# A nanobody against a helical surface of a histidine kinase

The surface this nanobody covers, on a histidine kinase from Alphaproteobacteria, centres on a helix near the end of the chain. Acidic residues lie at one end, small and hydrophobic ones follow, and strands flank the helix.

Target sequence: MDRSNVIGLFIDDAPVLSSLQFSLATEGLTTIEGDRASSGIPAEGLLVIDQSYQDDGLRFLAELRERGCAALAIILVTNPNPLFRTRAGALGAHIIEKPLLGDELSDAISALLGQQKAA

Starting nanobody: QVQLVESGGGMVQPGGSLRLSCAASGFTFSSYGMSWVRRAPGKGPEWVSYISASGSTQLYADSVKGRFTISRDNAKNTLYLQMNSLKPEDTALYYCARLDSKRYTYDYWGQGTQVTVSS

Every structure and outcome here is a computed prediction, untested by experiment. Residues are numbered sequentially along each chain, not by an antibody scheme.

At the start, the binder's CDR2 loop hydrogen-bonds to target E104 through S52, S54, S56 and T57. CDR3 meets the helix around target S110 and A111, while framework W47 rests on target H94, L112 and Q115. Each round alters the current lead, initially this design, and substitutions are kept only when the variant replaces it.

## Round 1: L59F and S101T

In CDR2, L59 lies against target H94 and L112; in CDR3, S101 hydrogen-bonds to target D107 and S110. Versus the current lead, the L59F/S101T variant is predicted to be a far weaker binder. No reliable bound structure emerges. The phenyl ring may crowd the leucine's site, but the two effects cannot be separated.

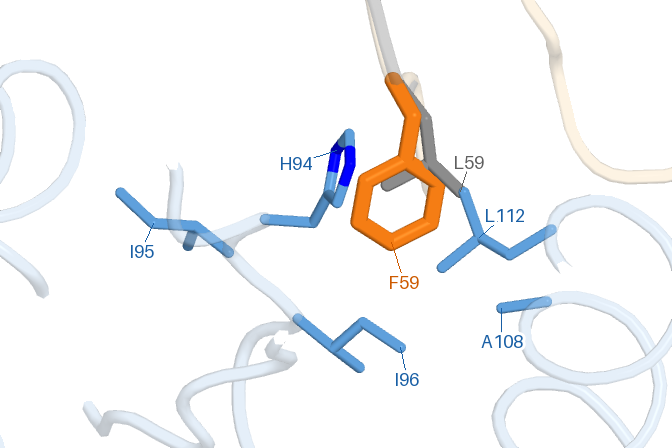
L59F overlaid on the earlier complex near target H94 and L112, with the old side chain gray, the new one orange and target residues blue. The close-ups each come from a single predicted structure, whose polar contacts are dashed; some don't hold up in repeat predictions, and the text doesn't count them.

## Round 2: Y50V and Y104S

CDR2's Y50 covers target A108 and A111. CDR3's Y104 hydrogen-bonds to the target's E27 backbone and touches L29, S110 and L113. Predicted binding with Y50V and Y104S worsens sharply. The nanobody cannot be placed with confidence, perhaps because both replacements are too short to reach their partners.

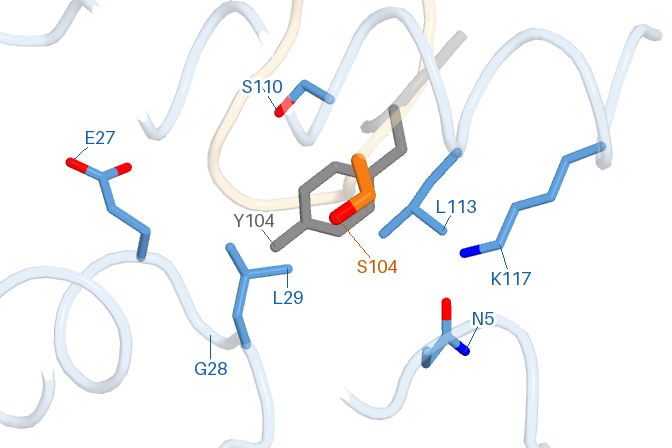
Y104S beside target E27, L29, S110 and L113.

## Round 3: Y104R and Y106I

These substitutions replace two CDR3 tyrosines that bond to the target backbone: Y104 at E27, and Y106 at A111, where it also touches G114. Computationally, the variant binds very unfavorably compared with the current lead. Its contacts are uncertain, although isoleucine cannot supply a side-chain hydrogen bond.

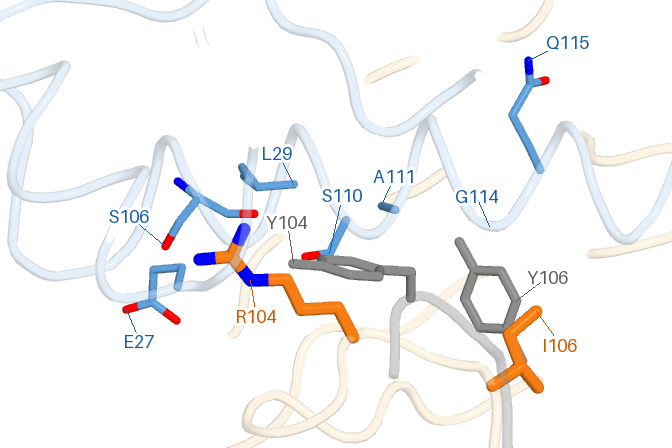
Y104R and Y106I overlaid on the earlier complex near target E27, A111 and G114.

## Round 4: L99S and Y104V

CDR3's L99 sits on target S110 and A111, and Y104 reaches target E27 and L29. With L99S and Y104V, the modelled complex weakens greatly. No dependable arrangement is found; shrinking both residues plausibly leaves too little nonpolar surface against the target.

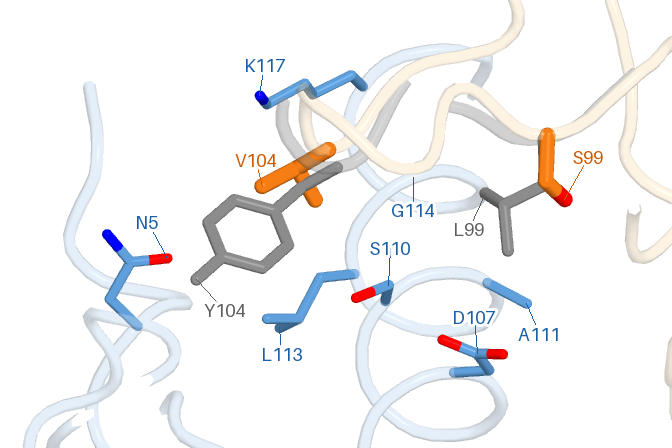
L99S and Y104V overlaid on the earlier complex near target S110, A111 and L113.

## Round 5: Y50M and S52Y

In CDR2, Y50 covers target A108 and A111, while S52 bonds to target E104. For Y50M with S52Y, predicted binding goes far down. The geometry is unresolved, but tyrosine may be too bulky for the serine's place, and methionine lacks a flat face.

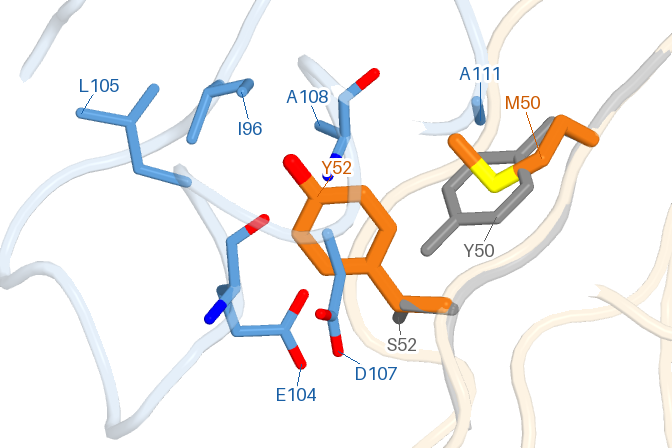
Y50M and S52Y overlaid on the earlier complex near target E104, A108 and A111.

## Round 6: L59I and S101A

Binder L59 contacts target H94 and L112, and S101 bonds to target D107 and S110. Against the current lead, the L59I/S101A variant is expected to be much the weaker binder. It has no trustworthy placement. Moving the leucine's branch point or removing the serine's hydroxyl could be responsible.

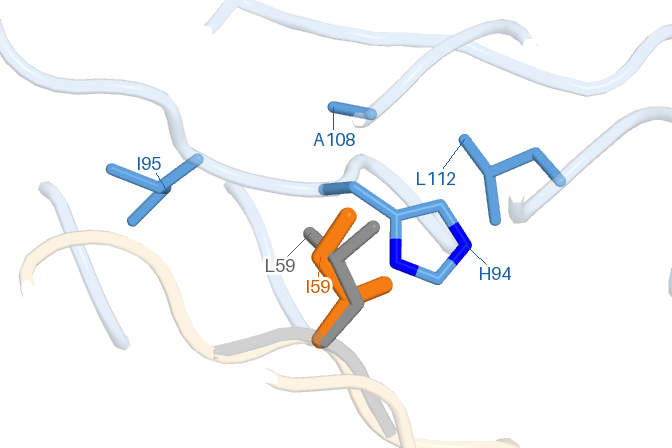
L59I overlaid on the earlier complex near target H94, A108 and L112.

## Round 7: Y50H and L99H

Binder Y50 and L99 both touch target A111, along with A108 and S110 respectively. Computed binding with histidine at both positions worsens. The new contacts cannot be assigned, but polar rings may be a poor match for the alanines' methyl groups.

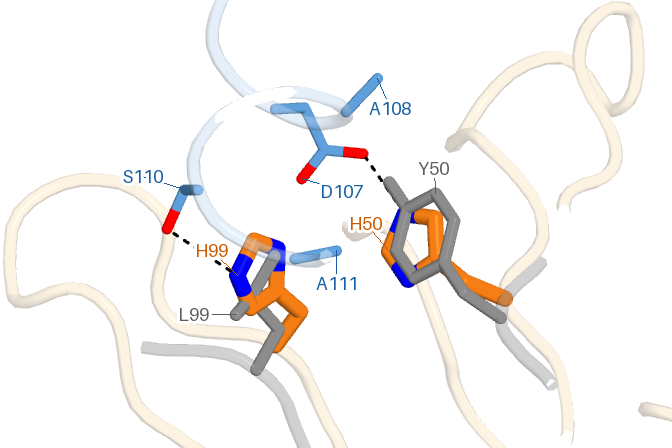
Y50H and L99H beside target D107, A108, S110 and A111.

## Round 8: Y50W and S56M

In CDR2, Y50 rests on target A108 and A111, and S56 hydrogen-bonds to target E104. Computationally, the nanobody carrying Y50W and S56M binds favorably compared with the current lead, and replaces it.

W50 keeps both alanines and adds target D107, while M56 trades the hydrogen bond for contact with L101 in a target loop. The small alanines probably leave room for a broad ring, and E104 has other partners. Either substitution, or both, may supply the gain.

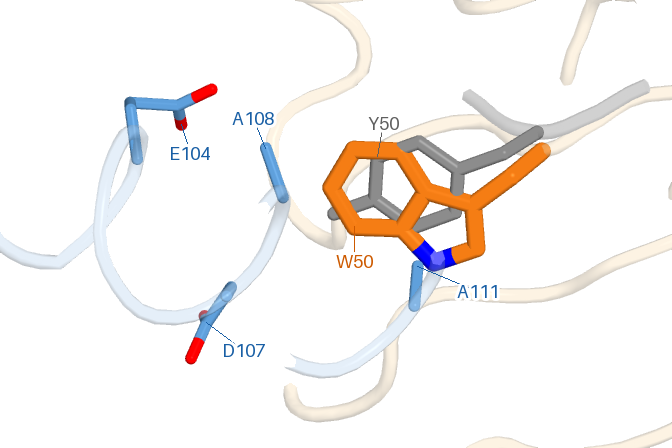
Y50W beside target D107, A108 and A111.

## Round 9: L99F and Y106F

Binder L99 touches target S110 and A111; Y106 bonds to the A111 backbone and lies on target G114. Owing to L99F and Y106F together, the complex is predicted to weaken severely. No clear binding mode remains. Added bulk at 99 and the missing hydroxyl at 106 are both plausible causes.

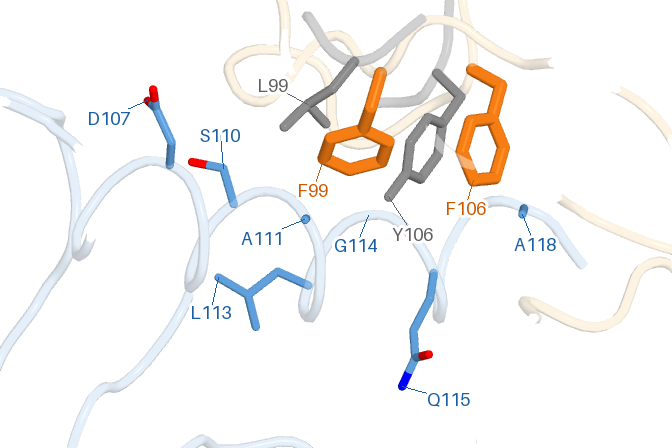
L99F and Y106F overlaid on the earlier complex near target S110, A111 and G114.

## Round 10: W50Y and L99F

Binder W50 spans target D107, A108 and A111, and L99 meets target S110 and A111. With W50Y and L99F, expected binding drops steeply. The variant again lacks a credible placement. Since the starting design docks with Y50, suspicion falls mainly on phenylalanine at 99.

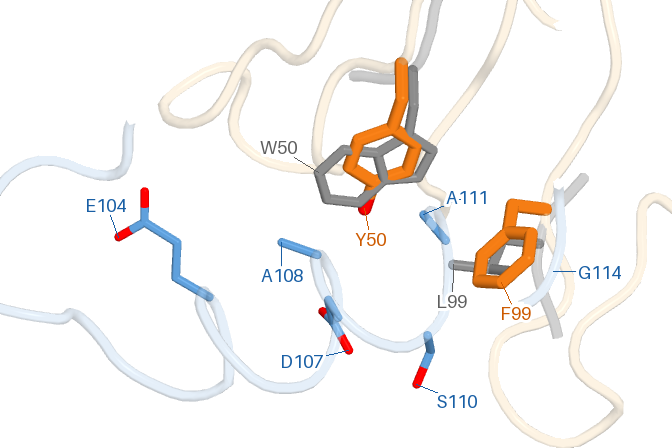
W50Y and L99F beside target A108, S110 and A111.

## Round 11: A53K and Y104K

CDR2's A53 has no consistent target contact, while Y104 bonds to the target's E27 backbone and touches L29 and S110. Versus the current lead, the A53K/Y104K variant is predicted to be the stronger binder, and both substitutions carry forward.

K53 forms a salt bridge with target D103. K104 preserves the tyrosine's contacts and touches target L113, although binder R103 loses its backbone bond to target K117. The new charge pair may explain the gain, with the long lysine at 104 standing in for the ring.

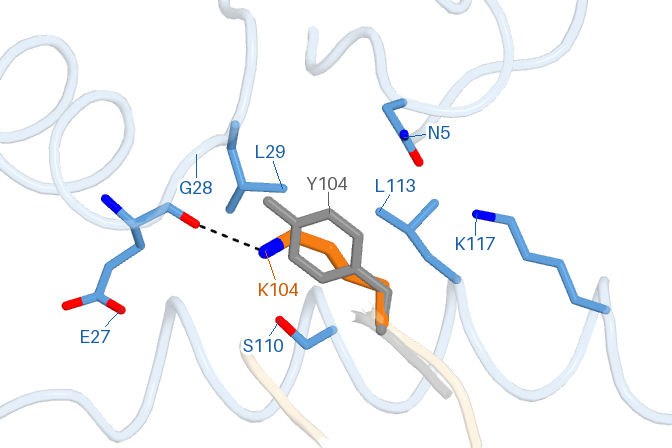
Y104K beside target E27, L29, S110 and L113.

## Round 12: Q58T and K104H

CDR2's Q58 makes no lasting target contact; K104 bonds to the target's E27 backbone and lies along L29, S110 and L113. Modelled binding with Q58T and K104H improves, making this variant the current lead.

H104 gives up L113, keeps the other contacts and adds a hydrogen bond to target S110. T58 has no steady partner either, but neighbouring T57 gains a backbone bond to target E104. Either new bond could contribute, so an indirect role for Q58T remains possible.

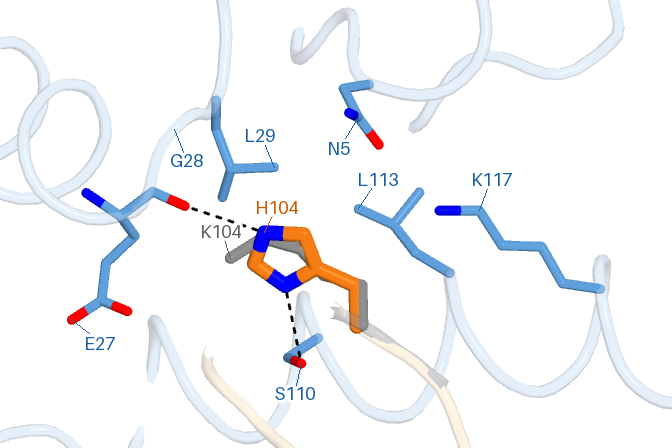
K104H beside target E27, L29 and S110.

## Round 13: L99K and H104M

Binder L99 rests on target S110 and A111, and H104 bonds to target E27 and S110. Computationally, the L99K/H104M variant binds far less favorably than the current lead.

K99 keeps the packing and bonds to S110, but M104 touches only target L113. Binder S101 and Y106 lose their hydrogen bonds, and W47 leaves target L112. The loss of these polar links probably loosens CDR3.

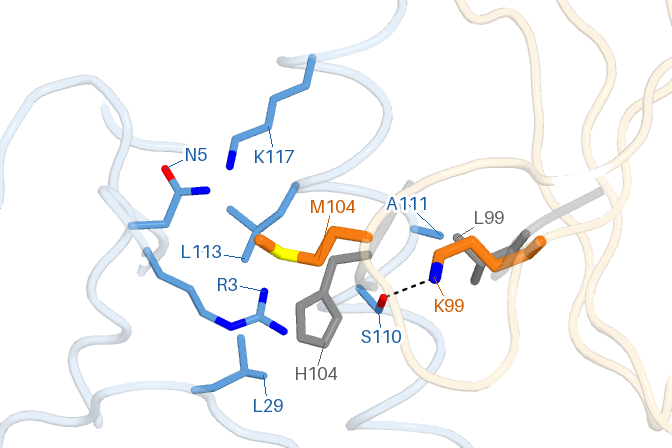
L99K and H104M beside target L29, S110, A111 and L113.

## Round 14: L59W and D100G

Binder L59 now contacts target H94, A108 and L112, while CDR3's D100 only grazes target S110. With L59W and D100G, the modelled complex weakens greatly.

W59 adds target I74, I96 and a bond to the I95 backbone. However, binder W47 loses H94 and L112, and T57 loses its backbone bond to E104. The large ring may displace its neighbours, or glycine may make CDR3 too flexible.

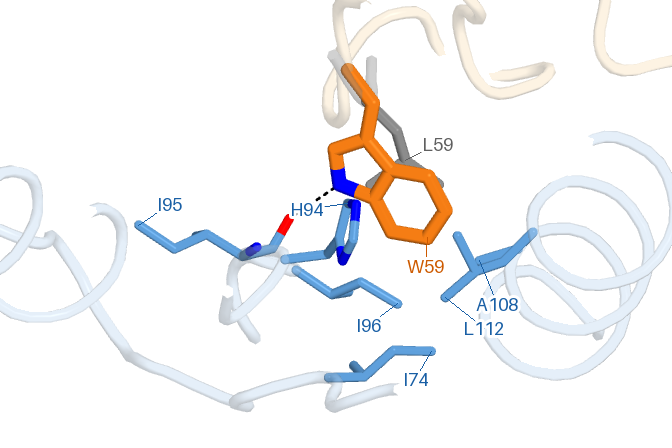
L59W beside target I74, H94, I95, I96 and L112.

## Round 15: W50V and L99K

Binder W50 and L99 together cover target D107, A108, S110 and A111. For W50V with L99K, predicted binding falls a long way. No convincing complex forms, plausibly because a broad ring disappears while a charge arrives at the alanine patch.

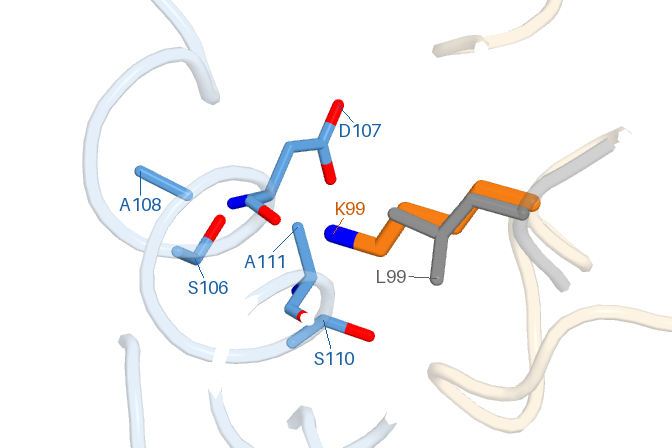
L99K overlaid on the earlier complex near target D107, S110 and A111.

## Round 16: K53R and S101T

Binder K53 now pairs with target D103 and D107, and S101 makes a backbone hydrogen bond to target S110. The K53R/S101T variant is predicted to bind about as well as the current lead, which stays.

R53 bridges only to D107, and T101 rests against S110 without the bond. Retaining the positive charge may suffice. The apparent tolerance of threonine also points to L59F as the likelier problem in round 1.

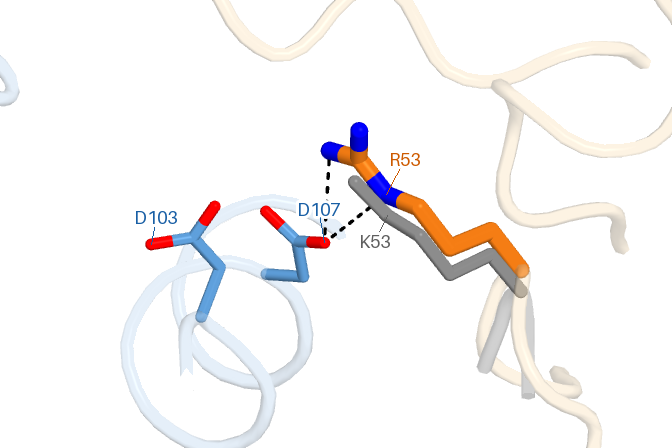
K53R beside target D103 and D107.

## Round 17: S54N and L99E

CDR2's S54 bonds to target E104, and L99 touches target S110 and A111. Computed binding with S54N and L99E worsens drastically.

N54 keeps its bond. E99 bonds to the A111 backbone but sits near the negative target D107, and binder T57 loses its contact with target I96 and its backbone bond to E104. Charge repulsion is a likely contributor.

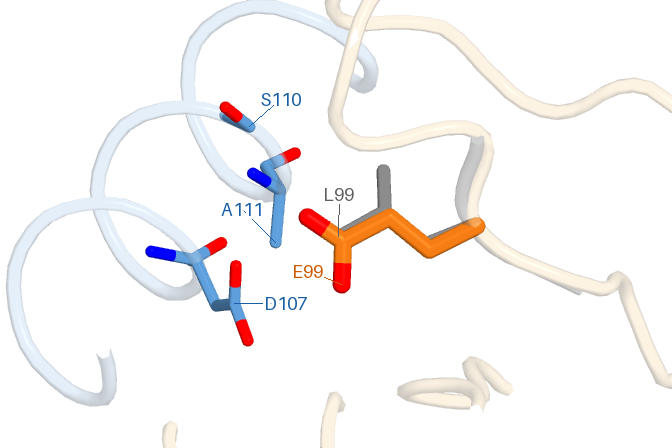
L99E beside target D107, S110 and A111.

## Round 18: K53E and L59I

Binder K53 bridges to target D103 and D107, while L59 meets target H94, A108 and L112. Computationally, the K53E/L59I variant binds much less favorably than the current lead.

E53 loses the salt bridges and brings a like charge near D107. I59 no longer touches A108, and T57 loses its backbone bond to target E104. The charge reversal probably hurts, perhaps compounded by poorer packing.

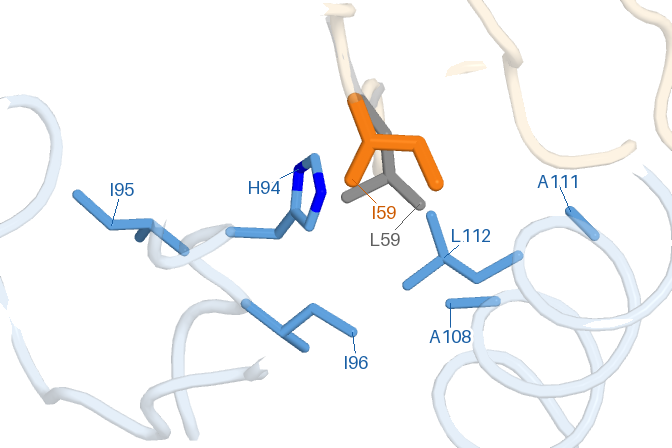
L59I beside target H94, A108 and L112.

## The design with Y50W, A53K, S56M, Q58T and Y104H

The best design overall is the lead from round 12. Its interface is confidently modelled, and it is predicted to bind far better than the start.

Final nanobody: QVQLVESGGGMVQPGGSLRLSCAASGFTFSSYGMSWVRRAPGKGPEWVSWISKSGMTTLYADSVKGRFTISRDNAKNTLYLQMNSLKPEDTALYYCARLDSKRHTYDYWGQGTQVTVSS

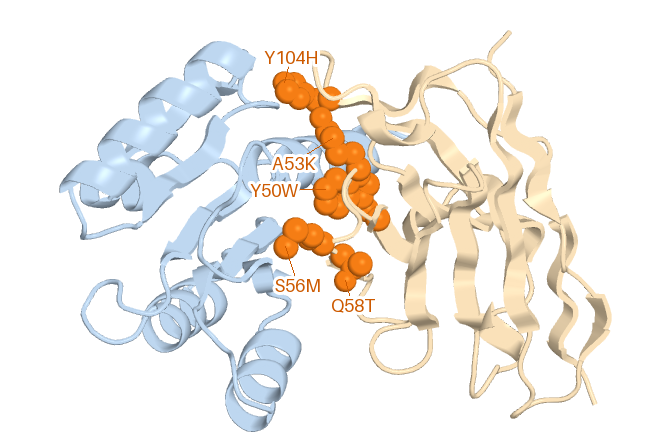
The whole final complex, with the target pale blue, the binder pale orange and side chains that differ from the start as orange spheres.

## What this target wants

Because every substitution comes paired, preferences at single positions are inferences. Over target A108 and A111, the predictions favor a broad aromatic ring at binder position 50, preferably tryptophan. Leucine suits 59 and 99, where every replacement belongs to a poorer variant, and W47 completes the hydrophobic cover on target H94 and L112.

At the acidic end, they favor a positive residue at 53 facing target D103 and D107, small hydrogen-bonding residues at 52, 54 and 57 around target E104, and methionine at 56 against target L101.

In CDR3, they favor tyrosine at 106 and a residue at 104 that bonds to the target's E27 backbone, with histidine in the best design and lysine also accepted. A donor alone may not suffice, since the arginine variant, which also lacks Y106, fares badly.

The predictions argue against acidic residues at 53 or 99, small side chains at 50 or 104, and added bulk at 52, 59 or 99.